Nanobody designs against a Hyellaceae two-component system response regulator

The target is a two-component system response regulator from Hyellaceae, possibly a single domain of it: MKNLLIVEDSFIDLNNFIPLFLRKGFNVLITRSGAEALRIIENSPPDIILLDVILPDISGFNVCQRLKQKAATKNIPVVICSIRKSEIEQFWGLKIGANAYLTKPVGQENLVNTIDRLVA

The starting binder is a nanobody (VHH), numbered sequentially along its chain: QVQLQESGGGLVQAGGSLRLSCAASGSISRDDLMGWYRQAPGKEREFVAAINWDGDSGYADSVKGRFTISRDNAKNTVYLQMNSLKPEDTAVYYCAVVHTRTDDDPYWGQGTQVTVSS

All structures and outcomes below are computed by a structural model and, though plausible, have not been confirmed by measurement.

1. Leu33Glu, in CDR1 of the starting binder, makes predicted binding much weaker. Leu33 lies against Trp92 on a target helix, whereas the glutamate design has no reliably modelled binding position. The likely cause is the loss of a nonpolar partner for the tryptophan ring, perhaps compounded by a negative charge near the target's Glu89. The starting design remains the parent, the best so far, on which the next replacement is made.

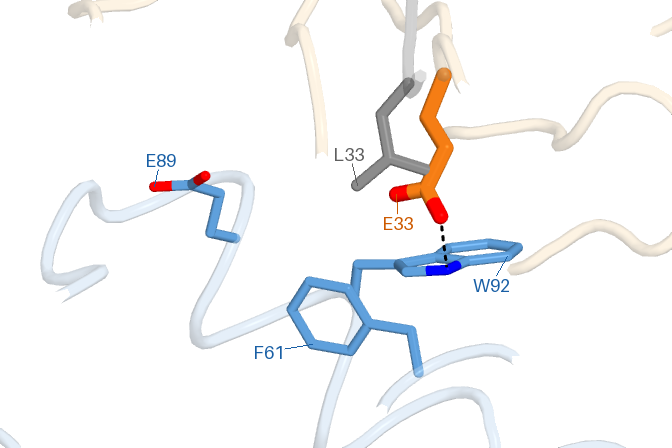
Leu33Glu with the target's Phe61, Glu89 and Trp92, showing the old side chain in gray, the new one in orange and target residues in blue. Here and below, any dashes link polar atoms that lie close in one sampled model; some don't hold up in repeat predictions, and the text doesn't count them.

2. Tyr59Arg, in CDR2, ranks better than the parent. Tyrosine and arginine both only graze the target's Phe91, so local contacts do not explain the gain. Elsewhere, the backbone of binder Phe47 gains a hydrogen bond to target Glu87, and binder Arg101 gains one to the backbone of target Asp57, which may reflect a small shift in how the nanobody sits. This design becomes the parent.

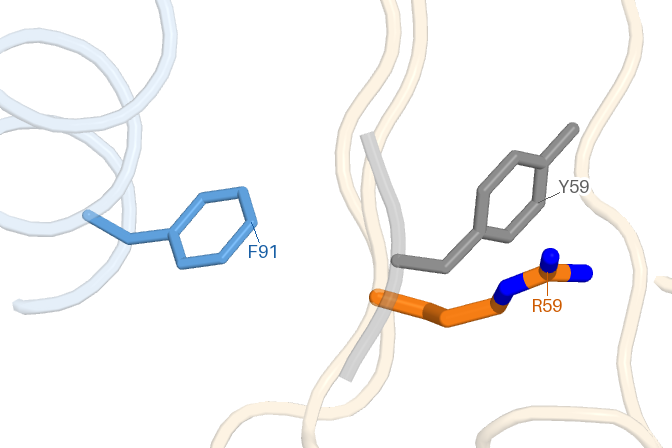
Tyr59Arg beside the target's Phe91.

3. Arg101Ile, in CDR3, is predicted to weaken binding. The arginine runs along a target loop, contacting Asp57, Ile58 and Ser59 and hydrogen bonding to the backbone of Pro56 and Asp57. Isoleucine, shorter and without side-chain donors, reaches only Ser59. Binder Asp31 and Thr100 also lose interactions with target Ser59, and binder Phe47 loses its hydrogen bond to target Glu87. A new bond from Asp31 to target Asn62 apparently cannot compensate, and the parent is kept.

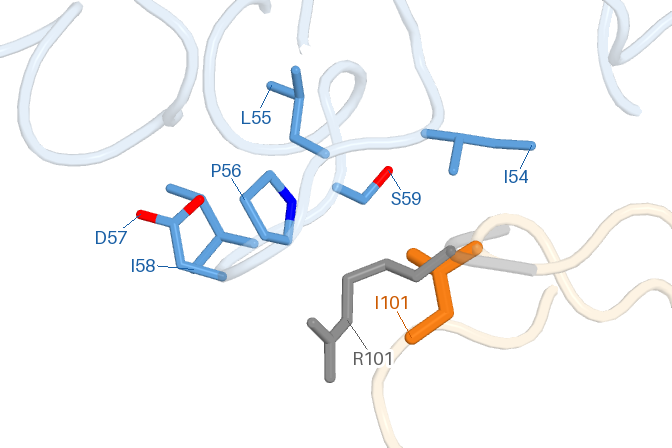
Arg101Ile beside the target's Ile54, Leu55, Pro56, Asp57, Ile58 and Ser59.

4. Leu33Ala gives a far poorer predicted binder. In this parent the leucine fits against the target's Ile88, Glu89 and Trp92, and with alanine the model cannot place the nanobody with confidence. Alanine adds no charge, so losing the leucine's nonpolar bulk seems to be damaging in itself. Leu33 stays.

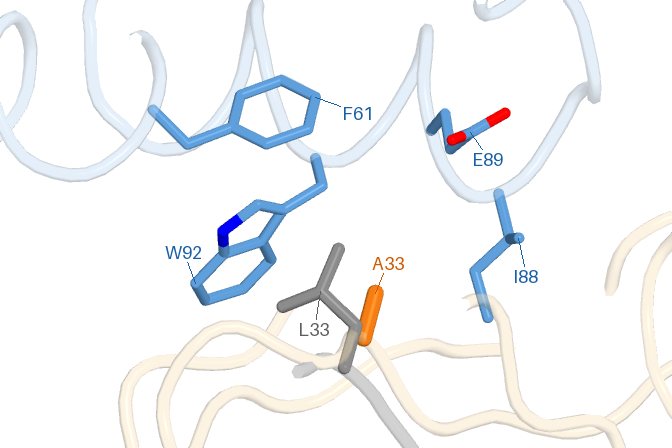
Leu33Ala with the target's Phe61, Ile88, Glu89 and Trp92.

5. Asn52Trp, in CDR2, is predicted to strengthen binding. Asparagine contacts only the target's Trp92, while the broad indole ring of tryptophan meets both Trp92 and Phe61, probably covering this aromatic surface more fully. Binder Ala50 gains contact with target Ile88 as binder Val98 loses it, and the hydrogen bonds that appeared in design 2 disappear. The new parent carries Trp52 along with Arg59.

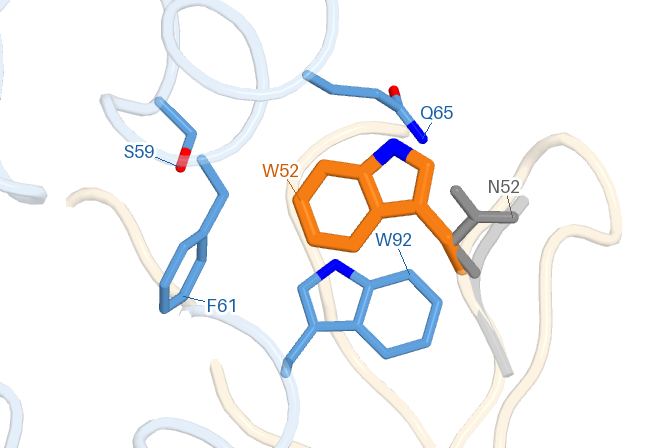
Asn52Trp with the target's Ser59, Phe61, Gln65 and Trp92.

6. With Thr100Pro, in CDR3, predicted binding is much weaker. The threonine hydrogen bonds to the target's Ser59 and rests against its Phe61, and the proline design yields no dependable model of the complex. Proline has neither a hydroxyl nor a backbone NH, and it restricts the shape of the loop, so lost bonding or a distorted CDR3 could be responsible. The parent is unchanged.

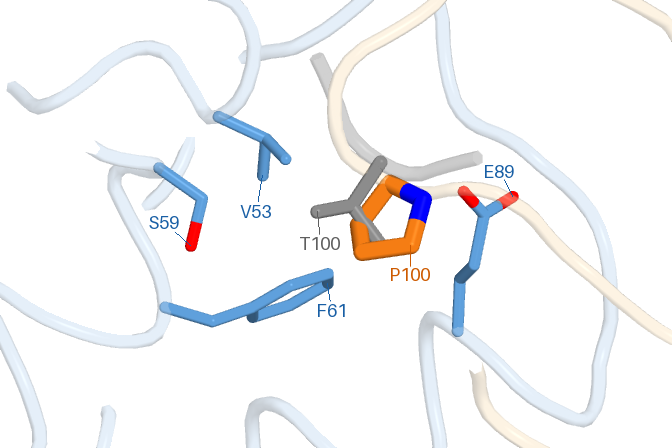
Thr100Pro with the target's Val53, Ser59, Phe61 and Glu89.

7. Arg101Ile, this time on the parent containing Trp52, ranks far worse. Isoleucine again keeps only the contact with target Ser59, giving up the hydrogen bond to the Pro56 backbone and the contacts with Asp57 and Ile58. This stretch of the target appears to need a long side chain with a polar tip, even with the added aromatic contact in CDR2. Arg101 is retained.

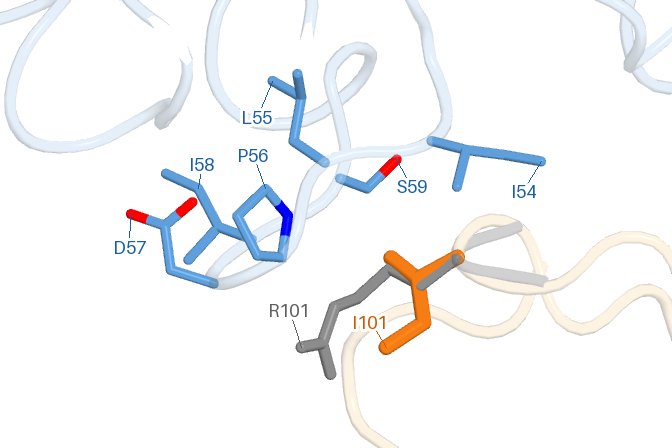
Arg101Ile next to the target loop from Ile54 to Ser59.

8. Ser57Ile, in CDR2, is predicted to weaken binding greatly. Binder Ser57 hydrogen bonds to the target's Lys95 through its backbone, which isoleucine could do in principle, yet the new design has no convincing bound arrangement. A branched, hydrophobic side chain may disturb the local backbone or suit these surroundings poorly, though the contacts do not settle this. The replacement is dropped.

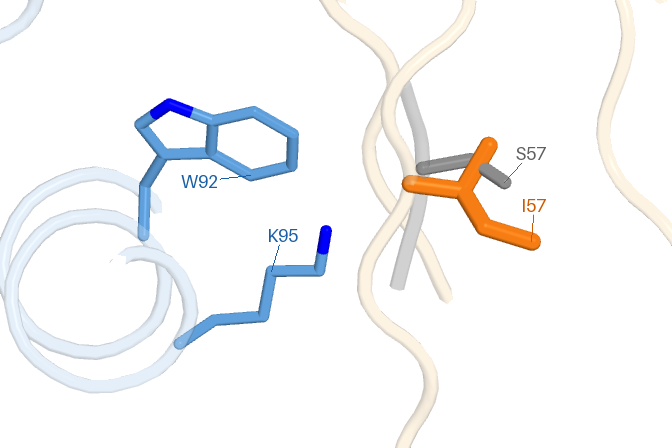
Ser57Ile, laid onto the earlier design's pose, with the target's Trp92 and Lys95.

9. Asp56Ala, also in CDR2, ranks far below the parent. The aspartate forms a salt bridge with the target's Lys95, hydrogen bonds to its Gln65 and lies against its Trp92. Alanine has no carboxylate for either polar partner, and the binder's placement becomes uncertain. Asp56 probably anchors CDR2 at the polar edge of the aromatic patch, and it stays.

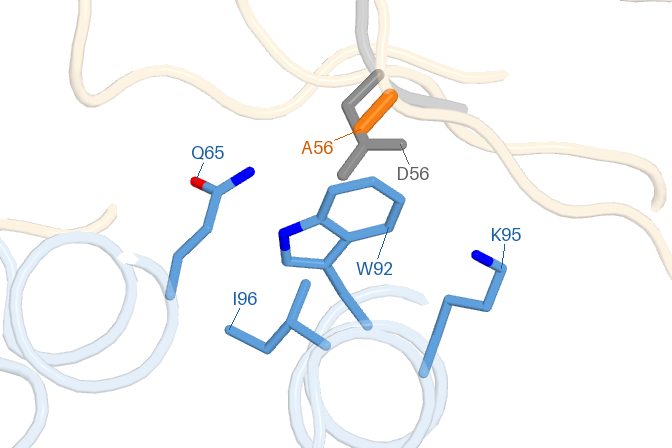
Asp56Ala with the target's Gln65, Trp92, Lys95 and Ile96.

10. Arg59Asp leaves predicted binding about the same. Like the arginine, the aspartate makes only marginal contact with the target's Phe91. Reversing the charge has so little effect that this binder position is unlikely to depend on a particular electrostatic partner. With no clear gain, the parent keeps Arg59.

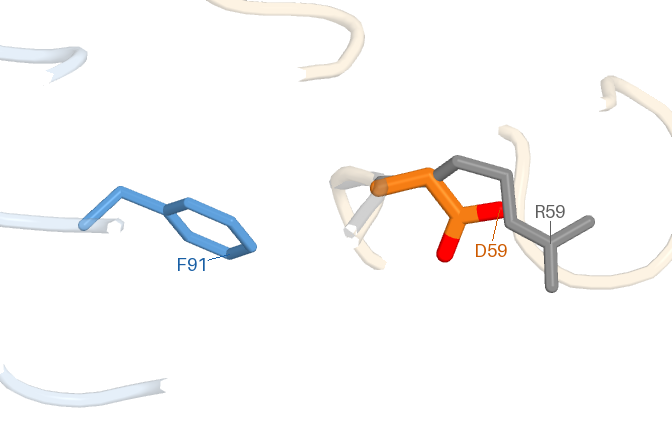
Arg59Asp beside the target's Phe91.

11. His99Tyr, in CDR3, produces a much poorer predicted binder. Both side chains hardly reach the target's Arg84. Elsewhere, binder Leu33 loses contact with target Glu89, while binder Asp31 gains a hydrogen bond to target Asn62. These modest changes do not account for so large a drop, although histidine may help hold the binder's loops in shape. His99 is kept.

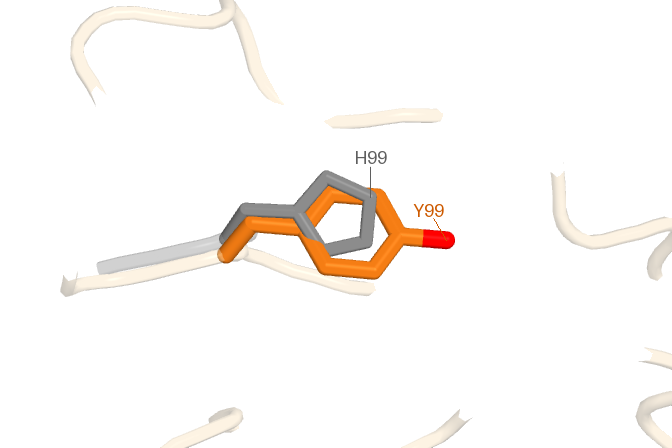
His99Tyr, with no target residue close enough to be drawn.

12. Asp103Arg, in CDR3, makes predicted binding stronger. Old and new side chains both rest against Ile83 in a target loop, and no new hydrogen bond or salt bridge appears. Arginine's longer aliphatic stem may suit the isoleucine better than a short, charged aspartate does, but the contacts alone do not show why it helps. The parent now carries Trp52, Arg59 and Arg103.

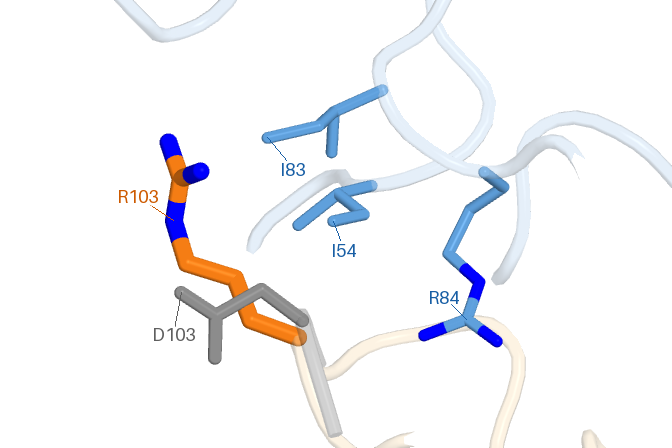
Asp103Arg with the target's Ile54, Ile83 and Arg84.

13. Leu33Ala, repeated on this parent, ranks far worse. The leucine still sits against the target's Ile88, Glu89 and Trp92, and trimming it to a methyl group again leaves no trustworthy model of the complex. The gains at binder positions 52 and 103 evidently cannot replace this hydrophobic contact, so Leu33 remains.

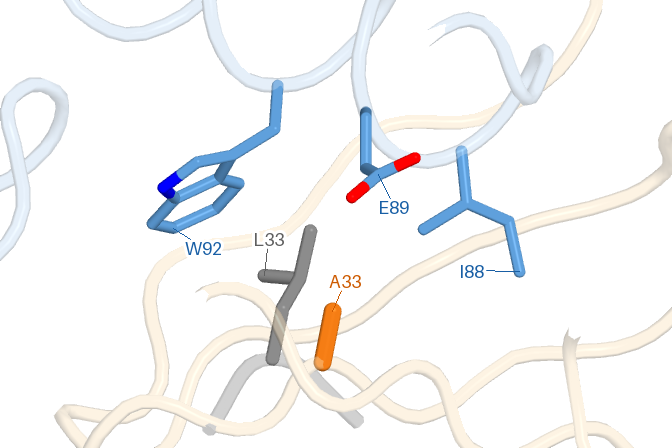
Leu33Ala with the target's Ile88, Glu89 and Trp92.

14. Arg59Tyr, which restores the starting residue, ranks about level with the parent. Either side chain just brushes the target's Phe91. Together with design 10, this suggests that the position is tolerant and that the advantage of arginine in design 2 depended on that earlier sequence. Arg59 is carried forward.

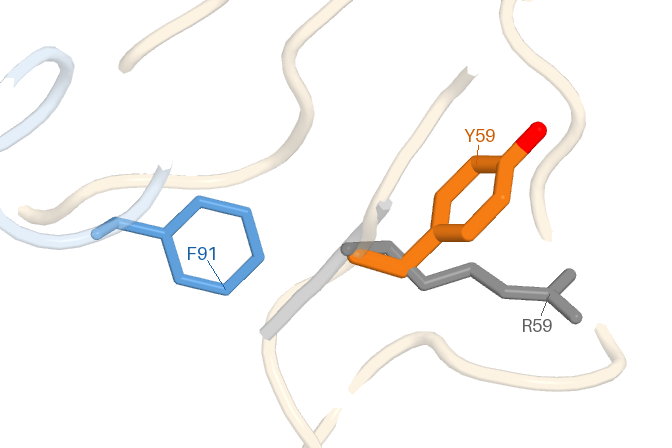
Arg59Tyr beside the target's Phe91.

15. For Pro106Tyr, near the end of CDR3, predicted binding is weaker. Proline scarcely touches the target's Ser86, whereas tyrosine packs against it, so the extra contact does not explain the result. One possibility is that proline's rigid ring supports the loop's shape, and that this is worth more than laying an aromatic ring on a small polar residue. The parent stands.

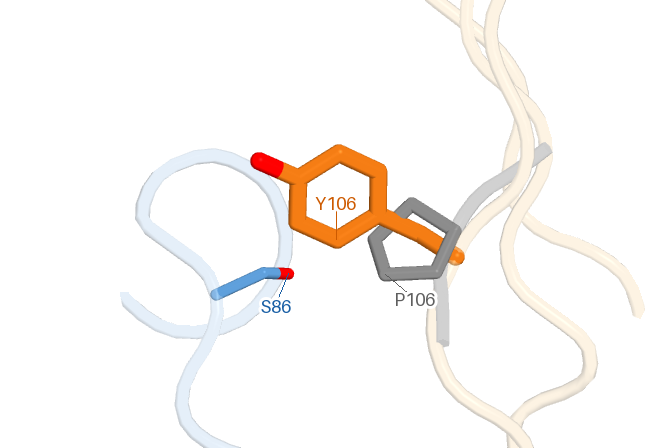
Pro106Tyr beside the target's Ser86.

16. Asp31Tyr, in CDR1, gives a poorer predicted binder. The aspartate contacts the target's Ile58 and Ser59 and hydrogen bonds to the Ser59 backbone. Tyrosine keeps both contacts and extends to target Asn62, but gives up the hydrogen bond and the negative charge. A carboxylate seems to serve better here than added surface, and Asp31 is retained.

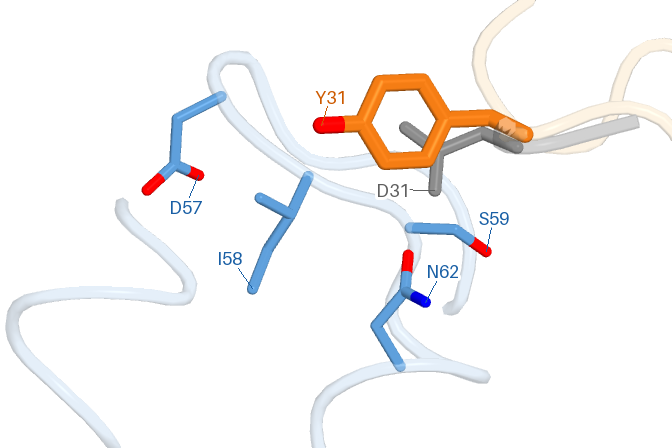
Asp31Tyr with the target's Asp57, Ile58, Ser59 and Asn62.

17. Arg101Ser is predicted to weaken binding sharply. The serine only skims the target's Ile54 and Leu55, losing the arginine's hydrogen bond to the Pro56 backbone and its contacts with Asp57, Ile58 and Ser59. As both isoleucine and serine do poorly, the position probably needs arginine's combination of reach and hydrogen-bond donors, with its positive charge perhaps also suiting target Asp57. The replacement is discarded.

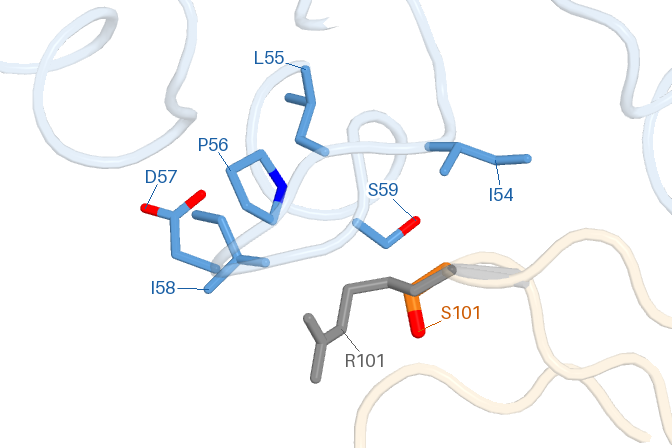
Arg101Ser beside the target loop from Ile54 to Ser59.

18. Ser57Asp makes little difference to predicted binding. The backbone hydrogen bond from this binder residue to the target's Lys95 persists, and the added carboxylate forms no salt bridge with the lysine. Set against design 8, this suggests that the position accepts a small polar side chain more readily than a branched nonpolar one. The parent keeps Ser57.

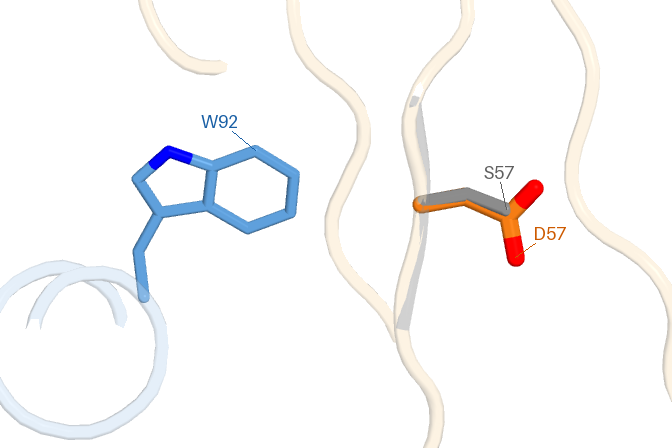
Ser57Asp beside the target's Trp92.

19. Asp31Asn ranks much worse than the parent. Asparagine preserves the contact with target Ser59 and the hydrogen bond to its backbone, and loses the contact with target Ile58, which seems too little to explain the drop. Both neutral replacements at this position do worse than aspartate, so its charge may matter, although it makes no salt bridge with the target. Asp31 stays.

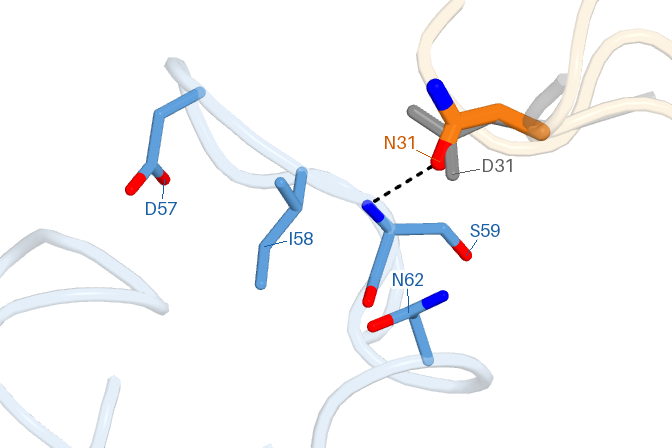
Asp31Asn with the target's Asp57, Ile58, Ser59 and Asn62.

The best design overall is design 12, which carries Asn52Trp, Tyr59Arg and Asp103Arg. It ranks far better than the start, and its interface is modelled with confidence.

Its sequence is: QVQLQESGGGLVQAGGSLRLSCAASGSISRDDLMGWYRQAPGKEREFVAAIWWDGDSGRADSVKGRFTISRDNAKNTVYLQMNSLKPEDTAVYYCAVVHTRTRDDPYWGQGTQVTVSS

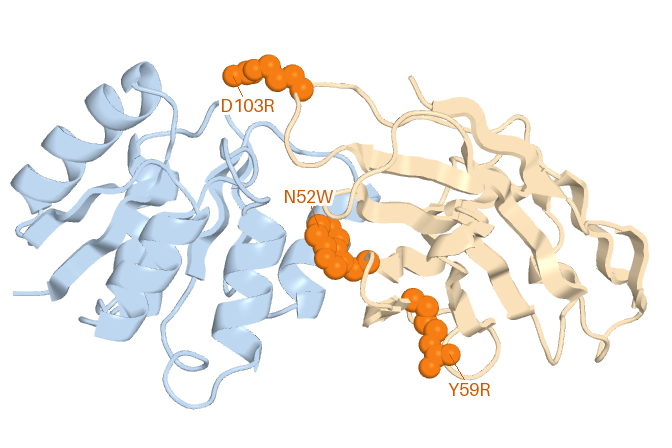
The whole final complex, with the target in pale blue, the binder in pale orange and the side chains that differ from the start as orange spheres.

The predictions favor a binder that covers the target's helical patch of Phe61, Ile88 and Trp92 with substantial nonpolar side chains: leucine at binder position 33 and tryptophan at 52. The binder's framework residues Tyr37 and Phe47 also lie against target Glu87 and Ile88, though neither was varied.

Around that patch, the predictions favor specific polar partners. Binder Asp56 supplies a carboxylate for target Lys95 and Gln65. The target loop from Pro56 to Ser59 is met by the binder's long Arg101, small polar Thr100 and acidic Asp31. Arginine is preferred to aspartate at binder position 103, beside target Ile83. Binder position 59 is permissive, and 57 accepts serine or aspartate.

The changes to avoid in the binder, on these predictions, are shrinking or charging Leu33, removing the carboxylate of Asp31 or Asp56, shortening Arg101, and placing proline at 100 or isoleucine at 57. His99 and Pro106 are also better left than replaced with tyrosine, even though they make little contact with the target.